Scientist: Which surface does this 67-residue minibinder cover on molybdenum cofactor guanylyltransferase from Burkholderia cenocepacia?

Target: MPAPAFPSIAGLLLAGGRATRMDGVDKGLQLLDGTPLALHVLRRLTPQVDETLISANRHADRYAELSAPFDARIIADETPDFPGPLAGLLAGMRAARAPLVACSPCDTPYLPVDLVARLRAALDAQQADIAMAVTVDAQQVRSPQPTFALLRTSLADDLAARLAAGDRKVRAWYARHKTVEVEFRDERAFYNANSWQELAALARR

Starting binder: SDPKIARMLEDEIETIKESIAQLKRLLEGAPGGLKANIRRAIARFKRKRRRAKRKLKRARARIRAAQ

Predicted complex (target, then binder):
């Protein structure tokens, strides 16, 4: 049965990671140039997808407020104390109406504008289950970026089973499935907020 | 509030404009197998820009009606 158009893609912002007890503030709500990091990310991610989900365990009202222009749905993950992104990913995969989920962390304000296009092209070309970003630096060193990925939502039940069994490592779970790595040579597009704040401070010198 | 919403929409529109310019440059250098996906991305960004512009027009009209 041929598909007349690309299958739809849900964007998933991973905002549910643990904050340290001492600061208590989610990274997505930290400001860069007066704008919350999550808003920087949403502005670049939402045009790349057909629906937008935000996985947040804390401050759901704050994420709803800042994301109102994007018609985003706020999804609580099922295990708020779970370290790492797999619980938020599962919650997003189950909440998505689309057959594909593109995820991103909330603290990378300048993610590539062609992120989803490139992940989708590779997923399709390799008939893969998962496409994951990898950055390649000038010395040809590859750095996996597993929180920037495109996944089939049909994998949700397997993920739930692995989480119930105690598995917590993202790449170990990806290795259970056909995963294609997609190289991005613009490392700076994947820099988190701390890296950008450090670079901005140096530039003012 | 309507003035805050208008400011957010203005910022969104500017970000989309910059993103479309970047995507057009990426399209020129893209391998043939990727070009269709980048063209679709540009179309998505343009649709989001149109929606944001309509929302901004409505927000500005509400601000004027309240004055």
């Amino acid at each position: 049965m041929p598909a007349p158009a690309f299958p739809s893609i849900a964007g998933l912002l991973l905002a549910g990671g643990r904050a340290t007890r001492m600061d208590g503030v989610d990274k997505g709500l930290q400001l860069l140039d007066g704008t919350p990091l999550a808003l920087h990310v949403l502005r670049r991610l939402t045009p790349q997808v057909d629906e937008t989900l935000i996985s947040a365990n804390r401050h759901a009202d704050r994420y709803a407020e800042l994301s109102a222009p994007f018609d985003a749905r706020i999804i609580a993950d099922e295990t708020p104390d779970f370290p790492g992104p797999l619980a938020g990913l599962l919650a997003g995969m189950r909440a998505a109406r689309a057959p594909l989920v593109a995820c991103s962390p909330c603290d990378t304000p300048y993610l590539p504008v062609d992120l989803v296009a490139r992940l989708r092209a590779a997923l399709d070309a390799q008939q893969a289950d998962i496409a994951m970003a990898v950055t390649v630096d000038a010395q040809q060193v590859r750095s996996p970026q597993p929180t920037f990925a495109l996944l089939r939502t049909s994998l949700a039940d397997d993920l739930a089973a692995r989480l119930a069994a105690g598995d917590r490592k993202v790449r170990a779970w990806y290795a259970r499935h056909k995963t294609v790595e997609v190289e991005f040579r613009d490392e700076r597009a994947f820099y988190n907020a701390n890296s950008w704040q450090e670079l901005a401070a140096l530039a003012r010198r | 509030s309507d003035p805050k919403i208008a400011r957010m929409l203005e910022d969104e529109i500017e970000t989309i404009k910059e993103s479309i310019a970047q995507l057009k440059r990426l399209l020129e250098g893209a391998p043939g197998g990727l070009k269709a996906n980048i063209r679709r991305a540009i179309a998505r960004f343009k649709r989001k820009r149109r929606r944001a512009k309509r929302k901004l027009k409505r927000a500005r009209a509400r601000i004027r009606a309240a004055q």

Colleague: Its two helices lie across target helices and loops, where nonpolar Pro47, Pro69, Phe70 and Val113 sit among charged residues such as Arg43, Asp50 and Asp114. Every structure and binding effect we discuss is computed, not measured.

Scientist: Does D11Q+N37F+K55M make the association less stable?

Colleague: No, predicted stability is about the same. Binder Gln11 hydrogen-bonds to target Arg43 where aspartate forms a salt bridge, and Met55 gives up lysine's links to target Pro69 and Asp71. Binder Phe37 keeps asparagine's contacts with target Ala117 and Ala121 while adding Phe6 and Arg120. Gains may offset losses. The start remains the working design.

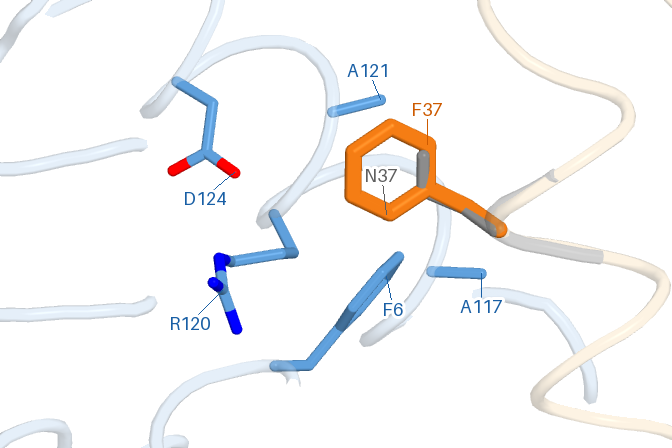
N37F near target Phe6, Ala117, Arg120 and Ala121, with the old side chain gray, the new one orange and target residues blue. Throughout, dashed lines are the polar contacts of just the one model drawn; the discussion ignores those that don't recur across predictions.

Scientist: Does Q22W+F45Q compromise recognition of the target?

Colleague: Yes, predicted recognition suffers severely. In the working design, Gln22 rests against target Val113, and Phe45 against target Pro47 and Gln48. The mutant cannot be placed reliably, so its contacts are unknown. Losing a ring against proline could hurt, but so could tryptophan's bulk. Neither replacement stays.

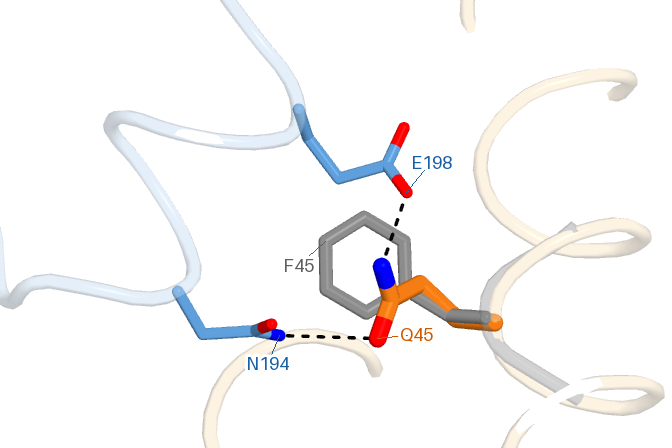
F45Q, with the old binder overlaid on the new pose, near target Asn194 and Glu198.

Scientist: Is R40H worth synthesizing if I want tighter binding?

Colleague: Likely yes: it is predicted to bind better, and becomes the working design. On binder helix 2, histidine leans on target Phe6 just as arginine does, so that contact hardly explains the gain. Elsewhere, binder Asp11, Ile16 and Lys48 gain contacts with target Arg43, Pro47 and Thr46 respectively, suggesting a closer overall fit.

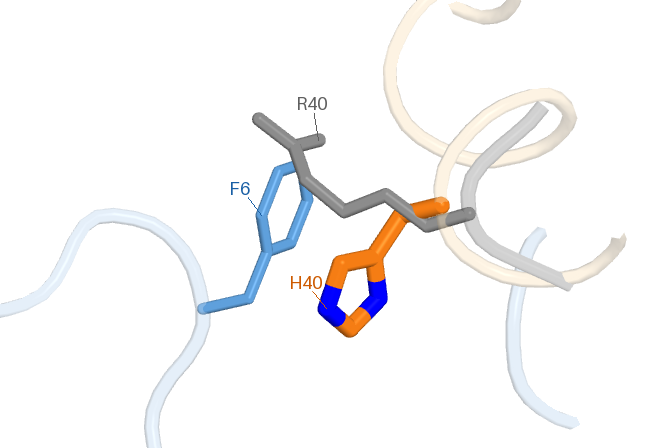
R40H beside target Phe6.

Scientist: In deciding what to keep, should I expect L34Q to bind worse than the working design?

Colleague: Yes, far worse by prediction, so leucine stays. Binder Leu34 lies against target Arg118, whereas glutamine hydrogen-bonds to it. Helix 1 also loses contacts with target Arg43, Glu65 and Leu66, and binder Arg44 approaches the like-charged target Arg120. Leucine's nonpolar contact may help position the whole binder.

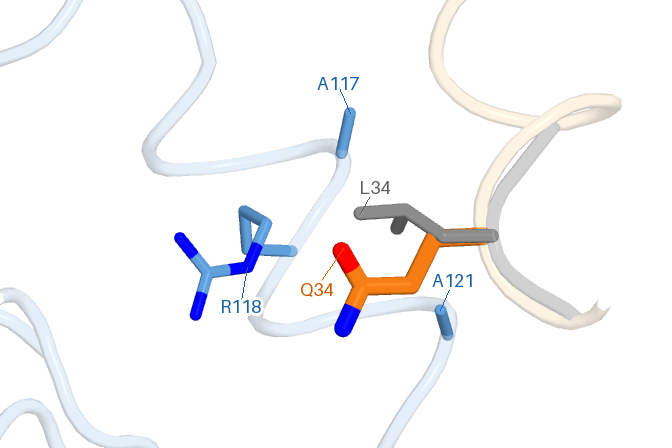
L34Q beside target Ala117, Arg118 and Ala121.

Scientist: Is Q22E+F45H predicted to strengthen or weaken binding?

Colleague: It is predicted to strengthen it, and both replacements join the working design. Binder Glu22 still touches target Val113 and adds a salt bridge to the target's Arg44. Binder His45 keeps a ring against target Pro47 and Gln48 while hydrogen-bonding to the Pro47 backbone, which phenylalanine's ring cannot do. Either or both could be responsible.

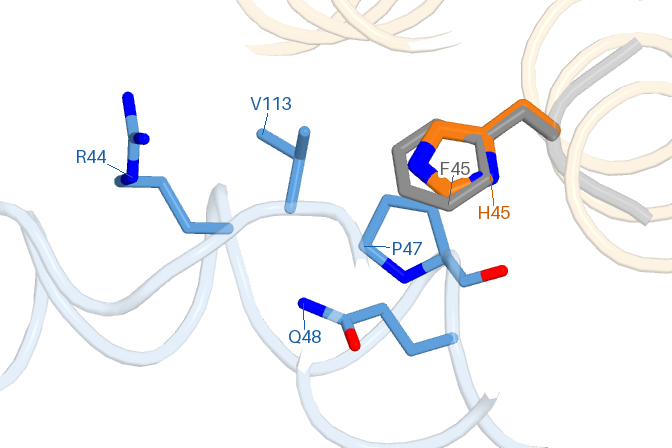
F45H among target Arg44, Pro47, Gln48 and Val113.

Scientist: Does R44W in the binder destabilize the association?

Colleague: Yes, the modelled association is far less stable, so arginine stays. Binder Arg44 runs along target Pro47, Gln48 and Val49, hydrogen-bonds to the Gln48 backbone and pairs with Asp50. With tryptophan, no dependable arrangement emerges. A broad, rigid ring may fit this stretch poorly.

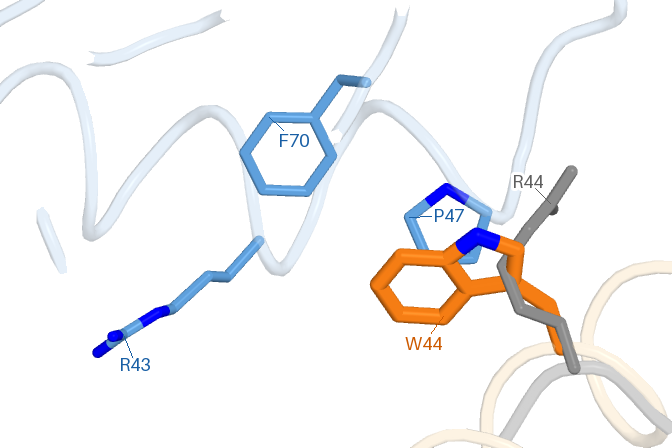
R44W, with the old binder overlaid on the new pose, near target Arg43, Pro47 and Phe70.

Scientist: Does H40V compromise recognition?

Colleague: No, predicted recognition is essentially unaffected. Binder His40 touches target Phe6, while valine finds no lasting partner, so that contact appears dispensable. The working design keeps histidine.

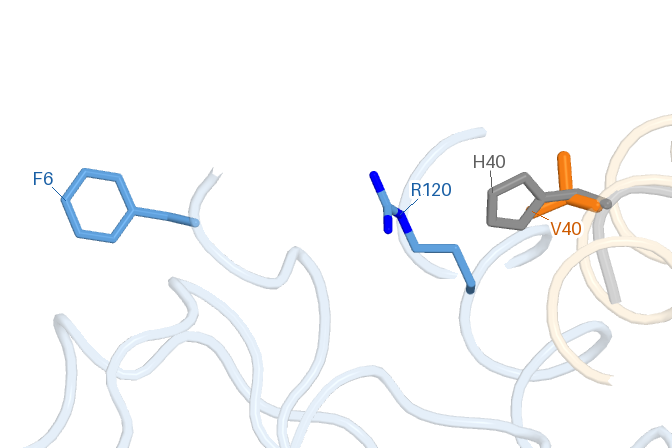
H40V with target Phe6 and Arg120.

Scientist: Is E12L+L34Q+R44W worth making for tighter binding?

Colleague: No, it is expected to bind worse, and is set aside. Binder Leu12 adds target Arg43 to glutamate's contact with Phe70, but Gln34 only grazes target Arg118, leucine's partner. Binder Trp44 reaches target Phe6 and Ile9 while forfeiting the Asp50 salt bridge. Contacts with target Asp114, Ala117 and Ala121 also disappear. L34Q and R44W each hurt alone, making them the likely causes.

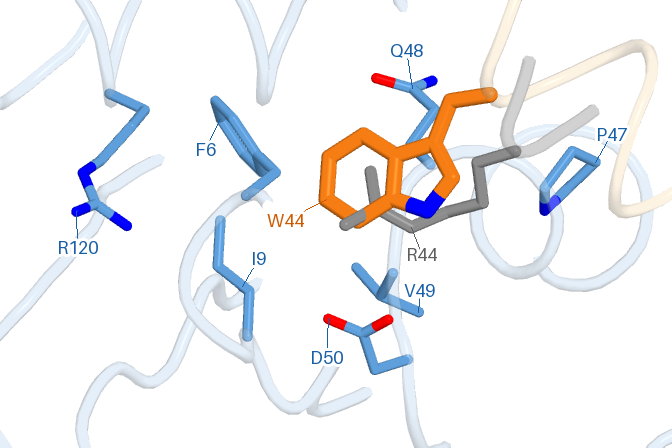
R44W near target Phe6, Ile9, Gln48, Val49 and Asp50.

Scientist: Should D11E+E12N bind worse than the working design?

Colleague: No, about the same by prediction, so neither is adopted. On helix 1, Glu11 preserves aspartate's salt bridge to target Arg43, and Asn12 meets target Phe70 as glutamate does. Binder Glu22 loses its bridge to target Arg44, with little apparent net cost.

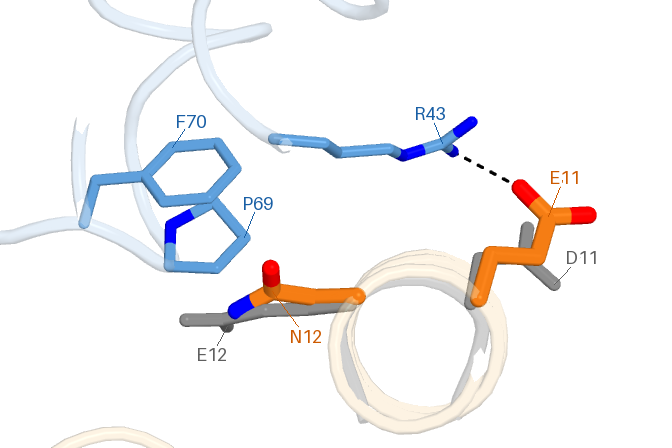
D11E+E12N beside target Arg43, Pro69 and Phe70.

Scientist: Would H45Y strengthen or weaken binding?

Colleague: It is predicted to weaken it greatly, so histidine stays. Binder Tyr45 still covers target Pro47 and Gln48, but hydrogen-bonds to the backbone of Val113 instead of Pro47. Binder Thr15, Ile16 and Glu22 lose contacts with target Arg43, Pro47 and Arg44. The longer side chain may nudge helix 1 out of place.

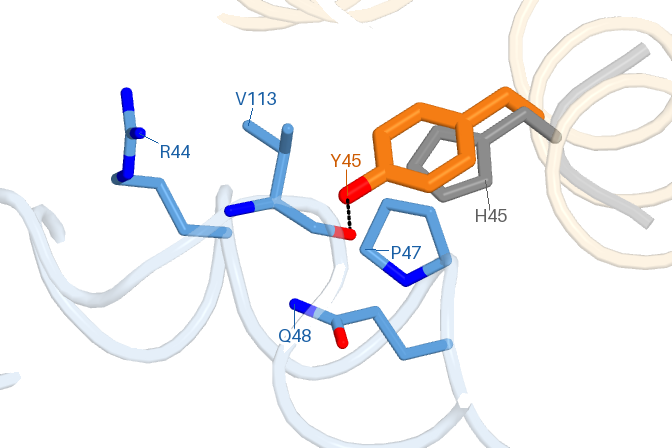
H45Y among target Arg44, Pro47, Gln48 and Val113.

Scientist: Does L23F+A36V make the complex less stable?

Colleague: Yes, the computed complex is much less stable. Binder Leu23 sits on target Val113 and Asp114, but the mutant docks differently, with Phe23 against target Arg43 and Pro47. Binder Ala36 only brushes target Phe6, and valine makes no consistent contact. Crowding at position 23 is plausible, though the pair leaves the cause open. Both are dropped.

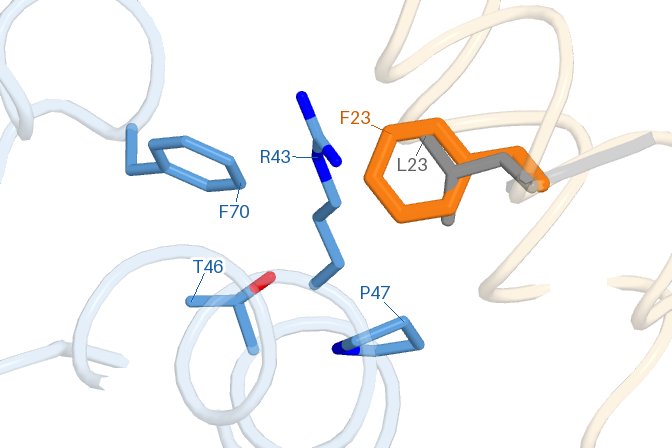
L23F, with the old binder overlaid on the new pose, near target Arg43, Thr46, Pro47 and Phe70.

Scientist: Does E12Y+I38Y+R44M compromise recognition?

Colleague: No, predicted recognition improves, and this becomes the working design. Binder Tyr12 spreads beyond glutamate's partner, target Phe70, onto Arg43, Thr46 and Pro47. Where binder Ile38 scarcely reaches target Ala117, tyrosine lies against target Asp114 and hydrogen-bonds to it. Flexible Met44 follows target Gln48, Val49 and Asp50 without arginine's salt bridge. Broader packing may outweigh that loss and the lost bridges to target Glu65 and Arg44, but no single replacement can take the credit.

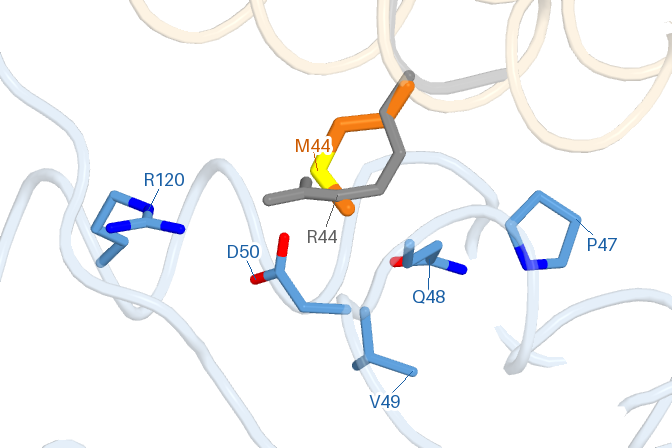
R44M beside target Pro47, Gln48, Val49 and Asp50.

Scientist: Is M8T+T15W+A41M worth synthesizing for higher affinity?

Colleague: Probably not; predicted binding looks unchanged, and the working design stands. Binder Thr8 trades methionine's contact with target Leu66 for Phe70. Binder Trp15 extends beyond threonine's partner, target Arg43, to Arg44. Binder Met41 meets target Gln48, Val116 and Ala117, where alanine hardly reaches. Some packing on target Arg43 and Val113 is lost elsewhere, perhaps cancelling the additions.

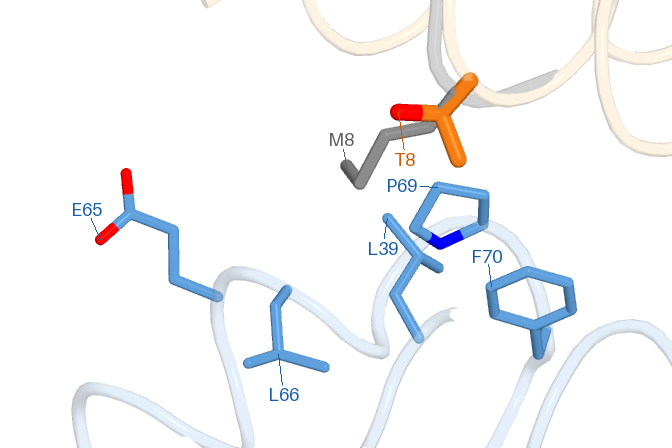
M8T near target Leu39, Leu66, Pro69 and Phe70.

Scientist: Should I expect H40M+M44N+K55W to bind worse than the working design?

Colleague: No, it is expected to bind similarly, and is not carried forward. Binder Met40 loses histidine's contact with target Phe6. Binder Asn44 exchanges methionine's packing for hydrogen bonds to the target backbone at Pro47 and Val49. Binder Trp55 rests on target Pro69 instead of bonding to Ala68 and Asp71, while binder Lys4 regains its bridge to target Glu65. The exchanges seem to balance.

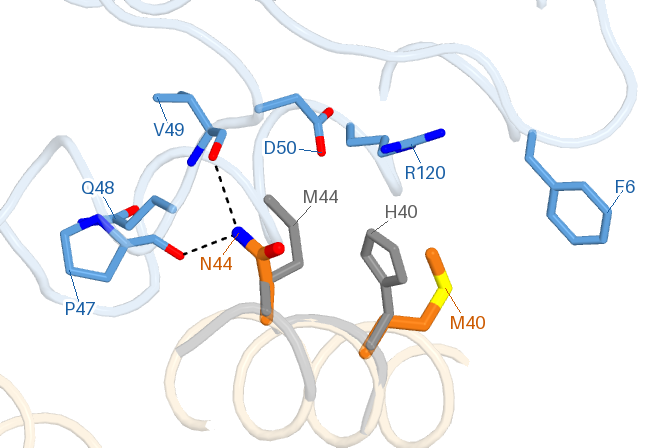
H40M+M44N near target Phe6, Pro47, Val49 and Arg120.

Scientist: Is R51Y predicted to strengthen or weaken binding?

Colleague: Neither; predicted binding holds about level, so arginine stays. On helix 2, its salt bridge to target Asp71 becomes a tyrosine hydrogen bond, suggesting a neutral donor suffices there.

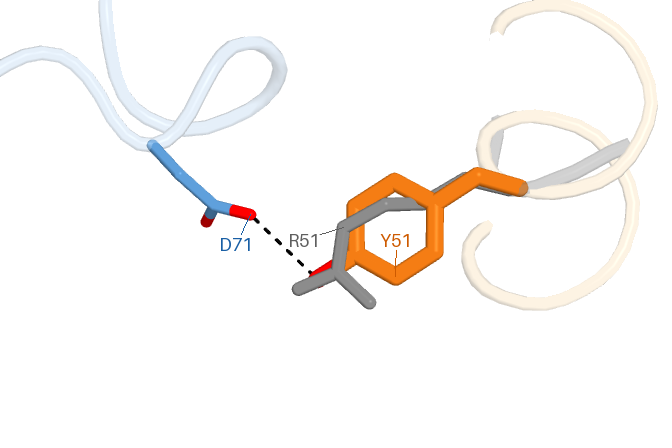
R51Y beside target Asp71.

Scientist: Which design ranks best overall?

Colleague: The one carrying E12Y+Q22E+I38Y+R40H+R44M+F45H. Its interface is confidently modelled, and its predicted binding is far better than the start's.

Its sequence: SDPKIARMLEDYIETIKESIAELKRLLEGAPGGLKANYRHAIAMHKRKRRRAKRKLKRARARIRAAQ

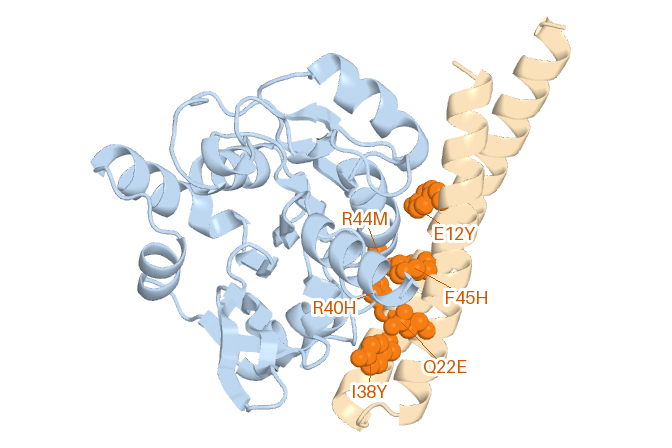
The final complex, with the target pale blue, the binder pale orange and side chains differing from the start as orange spheres.

Scientist: What does this target want from a binder?

Colleague: The predictions favor close packing around target Pro47, Phe70, Val113 and Asp114, supported by polar bonds. On the binder, that means a compact, hydrogen-bonding histidine at 45 together with glutamate at 22, and tyrosines at 12 and 38 together with flexible methionine at 44. Each set is supported only as a group. They also favor keeping nonpolar leucine at 34 and probably 23, and histidine over arginine at 40, where valine does about as well. Binder positions 11, 51 and 55 appear more tolerant.

They disfavor tyrosine at 45, tryptophan at 44, glutamine at 34, and the pairs Q22W+F45Q and L23F+A36V. A bigger side chain or a new hydrogen bond seems useful only if both helices stay seated.